Researcher: This site mixes acidic and amide side chains with nonpolar patches, spread over helices and loops, so a binder must cover the greasy parts without stranding the polar ones. The target is a DUF1871 domain-containing protein from Paenibacillaceae, and the binder is an antibody Fv.

Target sequence: MNRELFTLVKKIINEWDPSGLLAIHCPEDEYHSEINEIIIYLESQENLKDDELGNYIYKIFKEYLEEQFNETREKSIEISQRIIKEINDETYYR

Starting binder: VH: EVQLVQSGAEVKKPGASVKVSCEASGYNFTYYALNWVRQATGQGPEWMGWMNPKSGGTGYAQKFQGRVTLTGDTSISTAYMELSSLRSEDTAVYYCARGFNILLPSGGQALSLWGRGTLVTVSS VL: DIVMTQSPSILSASVGDRVTITCRASQTIIDRLAWYQQKPAEAPKLLIYKANILKSGVPSRFSGSGSGTEFTLTISSLQPDDFGIYYCQQSYDLPLNFGQGTKVEIK

The predicted pose of the binder on its target:
Amino acid sequence: MNRELFTLVKKIINEWDPSGLLAIHCPEDEYHSEINEIIIYLESQENLKDDELGNYIYKIFKEYLEEQFNETREKSIEISQRIIKEINDETYYR
Amino acid sequence: EVQLVQSGAEVKKPGASVKVSCEASGYNFTYYALNWVRQATGQGPEWMGWMNPKSGGTGYAQKFQGRVTLTGDTSISTAYMELSSLRSEDTAVYYCARGFNILLPSGGQALSLWGRGTLVTVSS
Amino acid sequence: DIVMTQSPSILSASVGDRVTITCRASQTIIDRLAWYQQKPAEAPKLLIYKANILKSGVPSRFSGSGSGTEFTLTISSLQPDDFGIYYCQQSYDLPLNFGQGTKVEIK
Repeated sequence: MNRELFTLVKKIINEWDPSGLLAIHCPEDEYHSEINEIIIYLESQENLKDDELGNYIYKIFKEYLEEQFNETREKSIEISQRIIKEINDETYYR
Repeated sequence: EVQLVQSGAEVKKPGASVKVSCEASGYNFTYYALNWVRQATGQGPEWMGWMNPKSGGTGYAQKFQGRVTLTGDTSISTAYMELSSLRSEDTAVYYCARGFNILLPSGGQALSLWGRGTLVTVSS
Repeated sequence: DIVMTQSPSILSASVGDRVTITCRASQTIIDRLAWYQQKPAEAPKLLIYKANILKSGVPSRFSGSGSGTEFTLTISSLQPDDFGIYYCQQSYDLPLNFGQGTKVEIK
């Protein structure tokens, strides 16, 4: 069950590639820890809001990657909106 | 304030239909499945079905398949449960309830937010 | 359909007692189990989800344990406000069946 959500979030995060690590051929699991934190957050929040997930994504990537993370808070909010949209589009919910 | 507000009590005759409304406020209606649960006096809760507010997709308990219809109107953040061909054993309190988590691919969620219930009485 | 069976059906205890309620699933539900408290004329109230995670605002004297097919709800020191009916519910597969309930009465 969590594997479907992990695959969805991983696809979005890897496509984003916020530190450019995949573009320079680092392994596809480079962001695995951050992705797990996002999933734990999604499963724990009773009244999730778009901006709260985006702020959490920004915080987590800043913590894990520090100076390697150069994306804006606004971009992190855009990523959160995409995650929520794909969850709601029912590819995995029927 | 996050809440679910249900329509008022109904008295129906056998063979009729009832439609109960559930208006959501304080959260994004399309983010969470809406569930319907009924409870007859002295009995445990009985899950009837759920509805995805974004897509309109539904799942029903087999017991109610063919008699229950779950719908929603996203423009007014309101879900509806219609039960047809009513019988006296359908007398119960009907609850709408929202899942704890955002819509997840696997479905199935703990019910964290409940309406106050709507008493439907079916009598001759 | 997954059948949820609770025991005991009725439990009488004194304030301060440790009480334990058991819920058994007819097949594995991993950790997809919730516990509810219901007081007269009220909707059920979620206490615990994912078998052992306490919902925000629920007193710490409530705890859950178990996985697979066997689950317990424990109240470490029963309070007067804890009387009522307790239900488990599985959220692993549709239909999302409840247990038949356990009534907790204060002596």

Modeller: Every structure and binding effect here is computed, not measured. HC and LC mark the binder's heavy and light chains, each numbered sequentially. Each mutant is built on and compared with the reference, the best design so far.

Researcher: HC Phe100, in CDR-H3, packs against target Ser44 and Glu46. What does HC p.Phe100Asn do?

Modeller: It is predicted to impair binding, and no reliable pose emerges. A small amide probably cannot replace the ring's nonpolar surface.

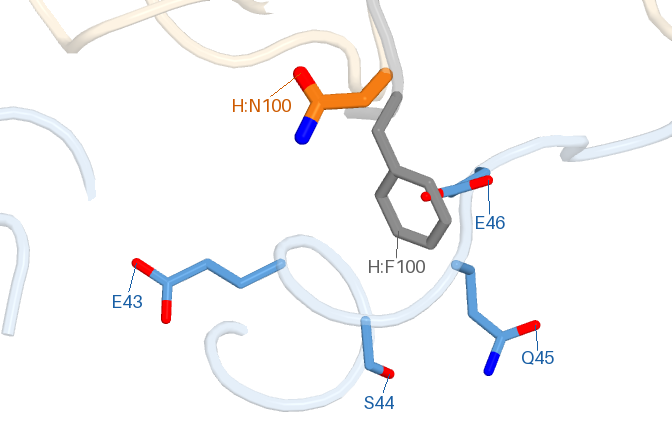
HC p.Phe100Asn beside target Glu43, Ser44, Gln45 and Glu46, with the old side chain gray, the new one orange and target residues blue. Dashes in these pictures mark polar contacts in a single prediction; the text goes by what most predictions agree on, which may be fewer bonds.

Researcher: And HC p.Lys54Gln + p.Phe100Ile + p.Leu103Ile? Lys54 forms a salt bridge with target Asp89, Phe100 is as before, and Leu103 grazes target Ile87, Asn88 and Tyr93.

Modeller: This mutant scores above the start and becomes the reference. HC Gln54 hydrogen-bonds to target Asn88 and Asp89, HC Ile100 keeps the Glu46 packing, and HC Ile103 settles against Thr91 and Tyr93. An amide can both donate and accept hydrogen bonds, which may suit that polar pair, but the three substitutions share the credit.

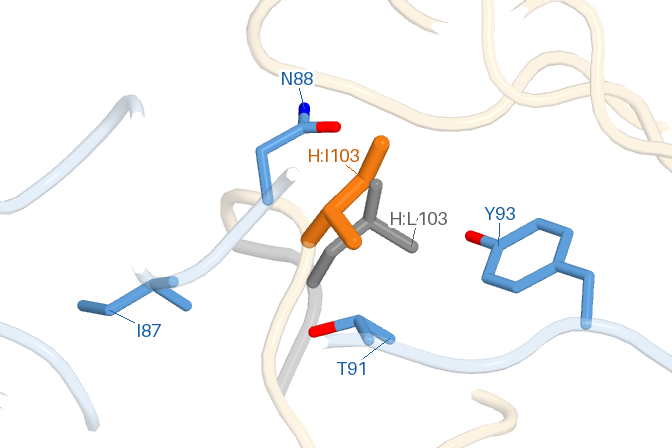
HC p.Leu103Ile with target Ile87, Asn88, Thr91 and Tyr93.

Researcher: HC Asn28, in CDR-H1, brushes target Asp50, while HC Asn52, in CDR-H2, hydrogen-bonds to target Asn88 and lies against Tyr93. What about HC p.Asn28Gly + p.Asn52Phe?

Modeller: The pair is predicted to diminish binding. The binder shifts, with HC Gly28 bonding to the target Leu48 backbone and HC Phe52 lying against Asn88, Thr91 and Tyr92. Both HC 52 and Gln54 lose their hydrogen bonds to Asn88, which may outweigh the added packing.

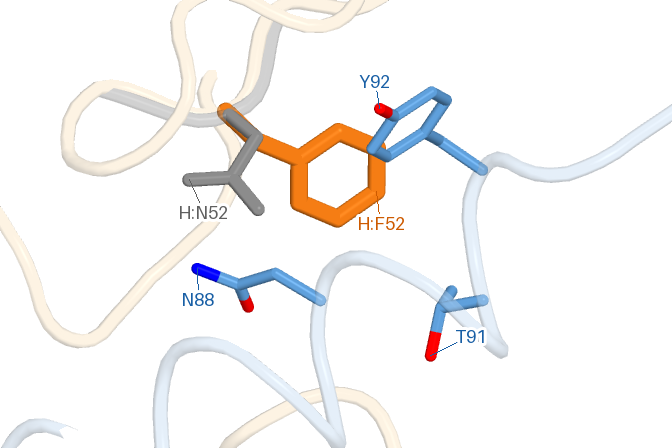
HC p.Asn52Phe with target Asn88, Thr91 and Tyr92, the two models superposed.

Researcher: What if that light touch on target Asp50 is changed alone, with HC p.Asn28His?

Modeller: That scores below the reference. The histidine only skims target Leu48, Lys49 and Asp50. Elsewhere, HC Gln54 loses its bonds to Asn88 and Asp89 while contacts around Glu46 are exchanged, so the cost may be indirect.

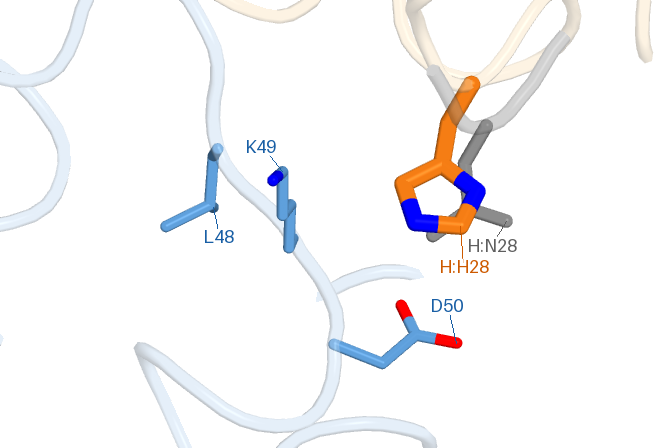
HC p.Asn28His near target Leu48, Lys49 and Asp50.

Researcher: LC Tyr49, a framework residue, hydrogen-bonds to target Glu46. How does LC p.Tyr49His fare?

Modeller: Predicted binding is essentially unchanged, and the reference stays. The shorter histidine hardly reaches Glu46, while HC Pro105 gains packing on target Leu5. That hydrogen bond appears dispensable.

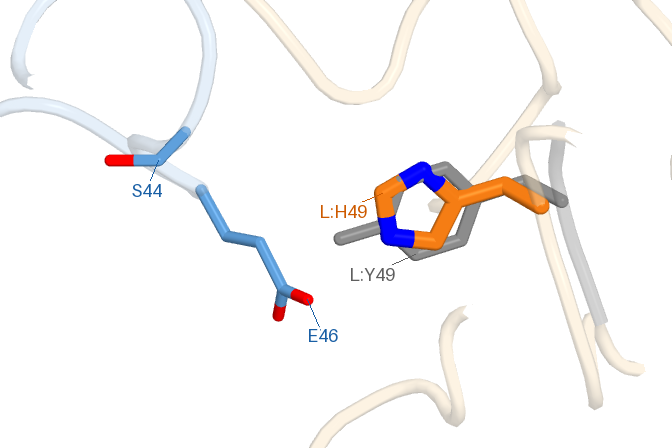
LC p.Tyr49His near target Ser44 and Glu46.

Researcher: HC Tyr31, in CDR-H1, rests on target Ile84. What happens with HC p.Tyr31Lys?

Modeller: It is predicted to impair binding severely, leaving no trustworthy pose. Target Asp50 is nearby, but a flexible, charged chain is probably a poor replacement for a ring covering isoleucine.

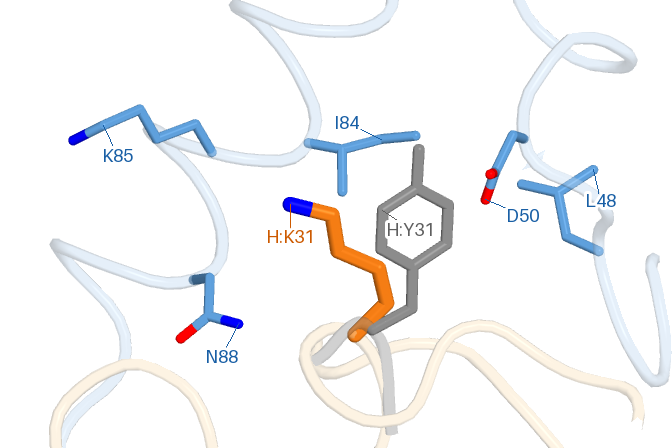
HC p.Tyr31Lys among target Leu48, Asp50, Ile84, Lys85 and Asn88.

Researcher: LC Leu96, in CDR-L3, has no lasting contact with the target. What about LC p.Leu96Trp?

Modeller: This substitution is predicted to boost binding and is carried forward. The indole packs on target Tyr93, apparently spanning a gap that leucine cannot. HC Ala33 and Asn52 give up their Tyr93 contacts, but the HC Leu104 backbone gains a hydrogen bond to it, and HC Gln54 gains one to the target Lys85 backbone.

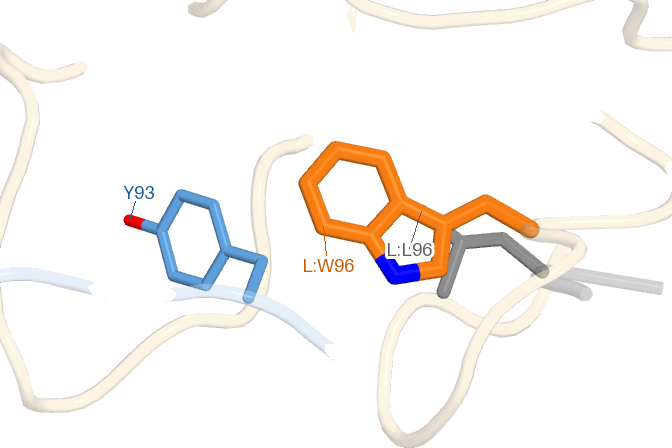
LC p.Leu96Trp with target Tyr93.

Researcher: In this reference, HC Tyr31 hydrogen-bonds to target Asp50 and packs on Ile84, and HC Asn52 bonds to Asn88. And HC p.Tyr31Phe + p.Asn52Glu?

Modeller: The mutant scores far below the reference. In a shifted pose, HC Phe31 packs on target Leu48, Asp50 and Ile84 but has no hydroxyl to offer. HC Glu52 scarcely meets Asn88, and HC Gln54 loses hold of Lys85 and Asn88. Disruption of that polar network is a plausible cause, though neither substitution is isolated.

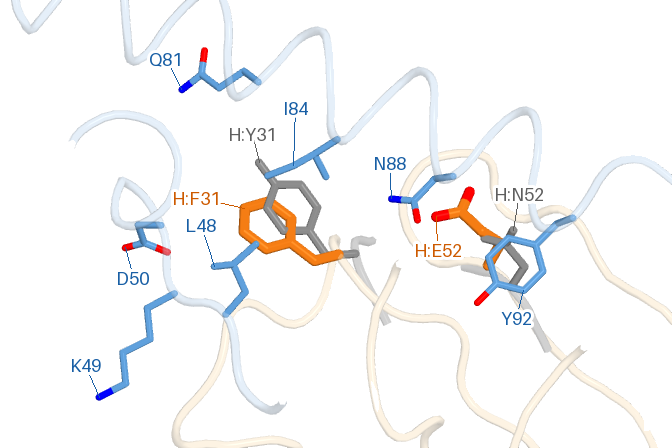
HC p.Tyr31Phe + p.Asn52Glu with target Leu48, Asp50, Ile84, Asn88 and Tyr92.

Researcher: HC Gly108, in CDR-H3, makes no steady target contact. What does HC p.Gly108Pro do?

Modeller: It is predicted to improve binding, giving a new reference. The proline makes no steady contact either, but HC Gln109 now bonds to the target Glu43 backbone, and HC Trp50 and Thr58 engage Tyr92. Proline restricts backbone motion, so it may help by holding the loop in a useful shape.

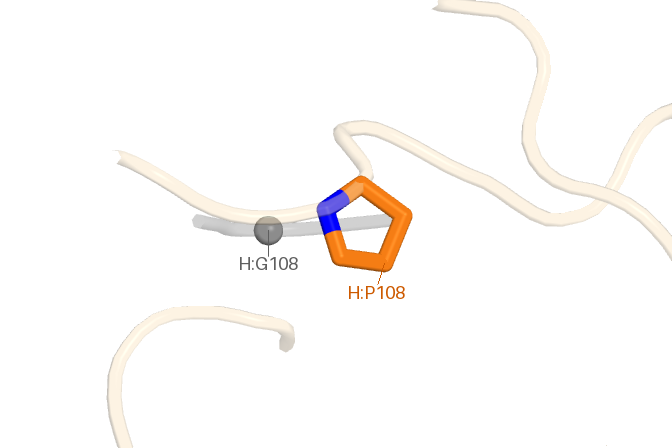
HC p.Gly108Pro, with no target residue close enough to draw.

Researcher: Consider HC p.Tyr32His + p.Gln54Lys + p.Ile102Gly. Tyr32 bonds to the target Leu48 backbone, Gln54 bonds to target Lys85, Asn88 and Asp89, and Ile102 packs on target Leu48 and Ile84.

Modeller: Predicted binding is sharply diminished, with no dependable pose. Glycine removes a side chain from the nonpolar patch, and histidine may be too short to replace tyrosine's hydrogen bond. The starting design docks with HC Lys54, so that reversion alone seems an unlikely explanation.

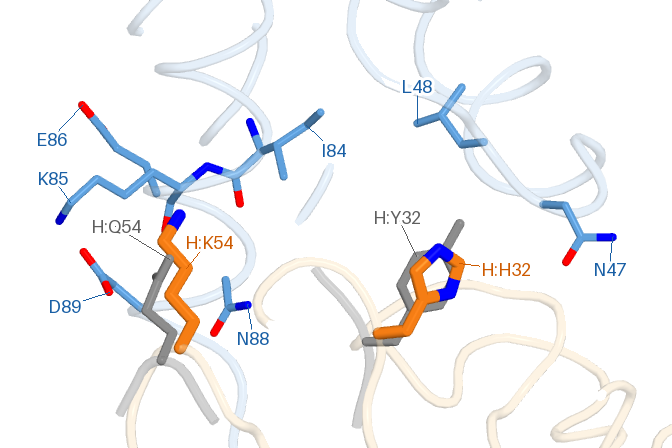
HC p.Gln54Lys + p.Tyr32His, superposed on the reference, with target Leu48, Lys85, Asn88 and Asp89.

Researcher: HC Pro105, also in CDR-H3, sits against target Leu5. What about HC p.Pro105Ser?

Modeller: It scores well below the reference. The serine only grazes target Asn2 and Glu43, the pose moves, and HC Ile100 loses its backbone bond to Asn47. Proline probably supplies both a nonpolar contact and loop rigidity, and serine offers neither.

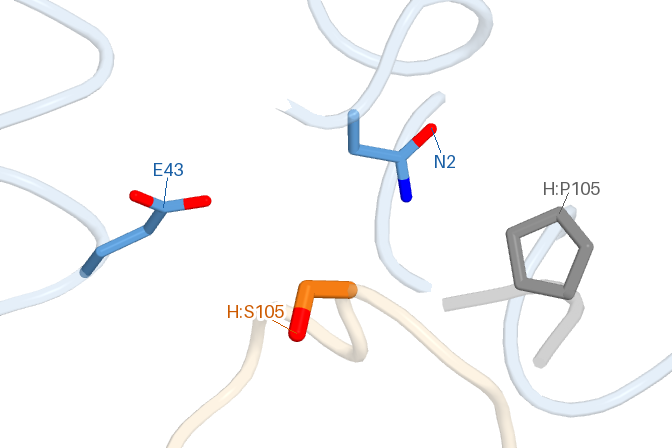
HC p.Pro105Ser near target Asn2 and Glu43, the two models superposed.

Researcher: HC Tyr31 packs on target Ile84, and HC Trp50, in CDR-H2, on target Tyr92 and Tyr93. How does HC p.Tyr31Trp + p.Trp50Tyr compare?

Modeller: Together they are predicted to boost binding, and both join the reference. HC Trp31 covers target Leu48 and Lys49 as well as Ile84. HC Tyr50 keeps only Tyr93, which HC Pro108 now also touches. The broader ring at HC 31 plausibly fits the nonpolar patch better, but its share cannot be separated.

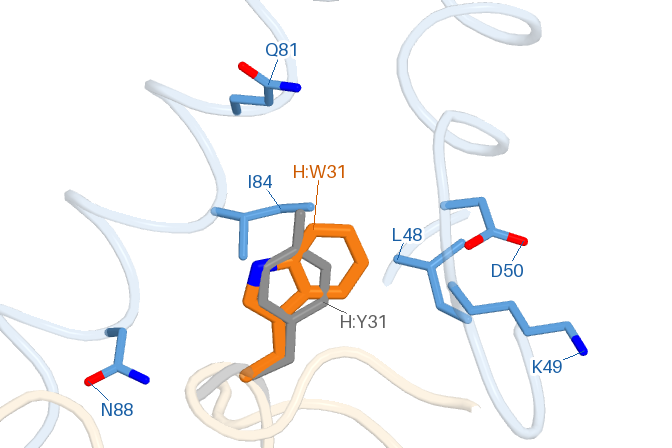
HC p.Tyr31Trp with target Leu48, Lys49, Asp50 and Ile84.

Researcher: HC Ile103 lies against target Asn88, Thr91 and Tyr93. What does the reversion HC p.Ile103Leu do?

Modeller: It is predicted to impair binding. Leucine keeps Thr91 and Tyr93 but loses Asn88. The two side chains are isomers, so shape seems to matter, with isoleucine's branch near the backbone fitting better.

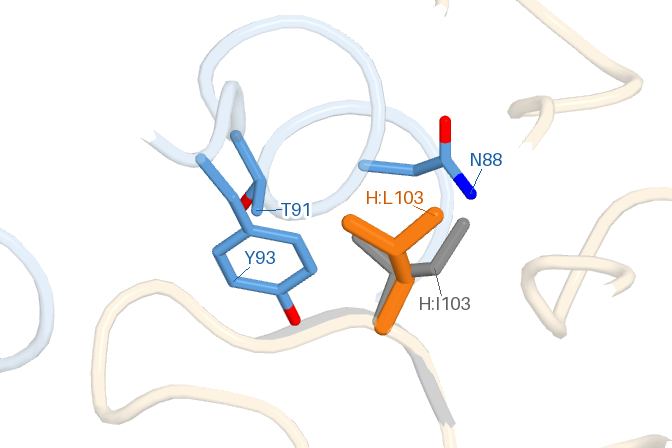
HC p.Ile103Leu with target Asn88, Thr91 and Tyr93.

Researcher: HC Asn101, in CDR-H3, makes only glancing contact with target Gln45. And HC p.Asn101Asp?

Modeller: This mutant scores far below the reference. The aspartate lies loosely by target Leu42, Glu43 and Gln45, and LC Leu94 loses its packing on Arg94. With size nearly unchanged, the likely cause is a negative charge placed beside Glu43.

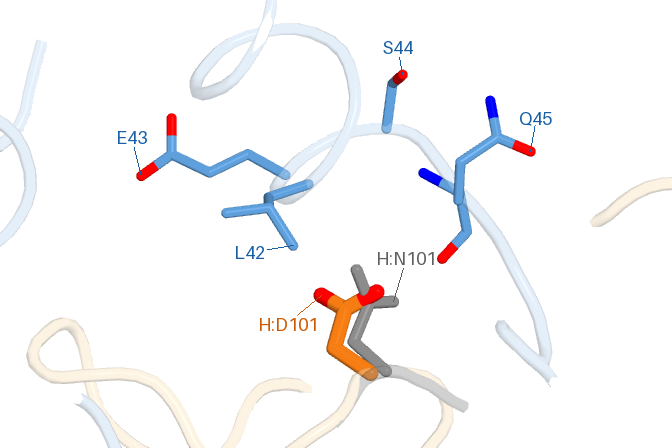
HC p.Asn101Asp near target Leu42, Glu43, Ser44 and Gln45.

Researcher: What about HC p.Ile103Phe + p.Pro105Leu + p.Gly107Leu? Ile103 has the contacts just described, Pro105 packs on target Leu5 and Ile87, and Gly107 brushes target Tyr93.

Modeller: The combination is predicted to diminish binding greatly, and no credible pose is found. All three add bulk, and exchanging proline and glycine alters backbone preferences. Crowding or a reshaped CDR-H3 could be responsible.

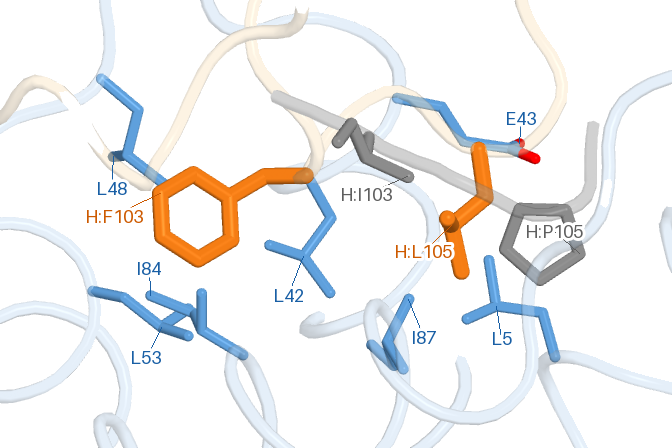
HC p.Ile103Phe + p.Pro105Leu, superposed on the reference, with target Leu5, Leu42, Ile84 and Ile87.

Researcher: HC Tyr32 bonds to the target Leu48 backbone, HC Ser106 bonds to target Glu43, and HC Pro108 rests on target Tyr93. What happens with HC p.Tyr32Ala + p.Ser106Thr + p.Pro108Tyr?

Modeller: Predicted binding is heavily impaired. None of the new residues holds a steady contact, and HC Trp31 loses target Leu48. HC Ile103 and Leu104 find new nonpolar partners, which apparently cannot make up for the lost hydrogen bonds and proline.

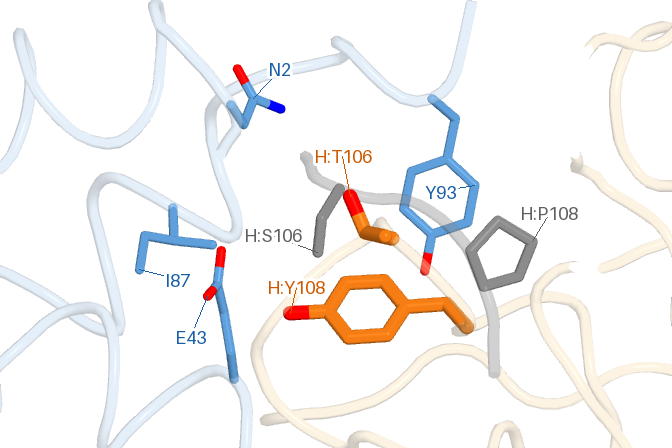
HC p.Ser106Thr + p.Pro108Tyr with target Asn2, Glu43, Ile87 and Tyr93.

Researcher: LC Ser56, in CDR-L2, hydrogen-bonds to target Glu46 through both backbone and side chain. What about LC p.Ser56Gly?

Modeller: It scores about level with the reference and is not kept. Glycine preserves the backbone bond, so the hydroxyl seems to add little.

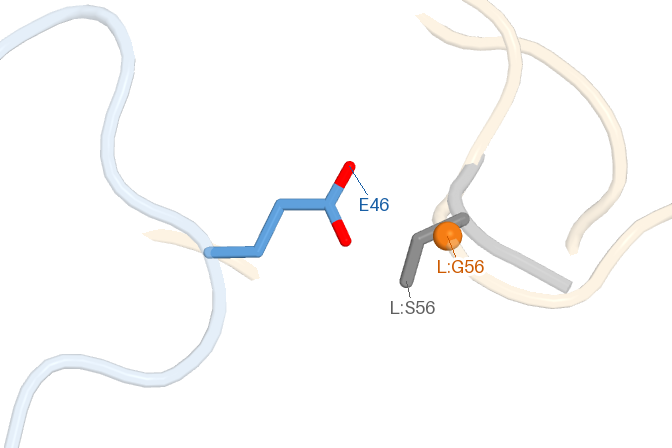
LC p.Ser56Gly with target Glu46.

Researcher: Which design is best overall?

Modeller: The one carrying HC p.Tyr31Trp + p.Trp50Tyr + p.Lys54Gln + p.Phe100Ile + p.Leu103Ile + p.Gly108Pro and LC p.Leu96Trp. It scores far above the start, with a confidently predicted interface.

Final binder: VH: EVQLVQSGAEVKKPGASVKVSCEASGYNFTWYALNWVRQATGQGPEWMGYMNPQSGGTGYAQKFQGRVTLTGDTSISTAYMELSSLRSEDTAVYYCARGINIILPSGPQALSLWGRGTLVTVSS VL: DIVMTQSPSILSASVGDRVTITCRASQTIIDRLAWYQQKPAEAPKLLIYKANILKSGVPSRFSGSGSGTEFTLTISSLQPDDFGIYYCQQSYDLPWNFGQGTKVEIK

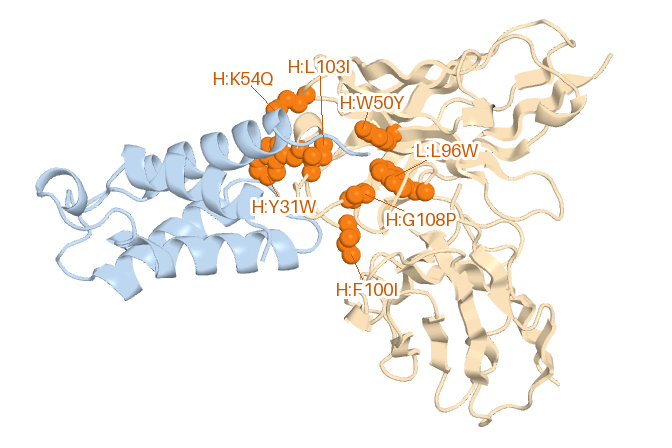
The whole final complex, target pale blue and binder pale orange, with side chains that differ from the start as orange spheres.

Researcher: So what does this target want from a binder?

Modeller: The predictions favor nonpolar cover in three places. Target Leu48 and Ile84 take a broad aromatic at HC 31 alongside HC Ile102. Target Tyr93 takes LC Trp96, HC Tyr50 and HC Ile103. Target Leu5 and Ile87 take HC Pro105, in a loop that also benefits from HC Pro108. Of these, LC Trp96, HC Ile103 and the two prolines have the most direct support, from single substitutions.

Around that packing, the predictions favor neutral hydrogen bonders: HC Asn52 and Gln54 facing target Asn88 and Asp89, HC Tyr32 at the Leu48 backbone, and HC Ser106 at Glu43. Target Glu46 suits a nonpolar side chain at HC 100, while the hydroxyls of LC Tyr49 and Ser56 each look optional.

They disfavor an acid at HC 101, lysine at HC 31, asparagine at HC 100, histidine at HC 28 and serine at HC 105. Combinations that replace HC Asn52 or Tyr32, or add bulk at several CDR-H3 positions, also fare poorly in the models.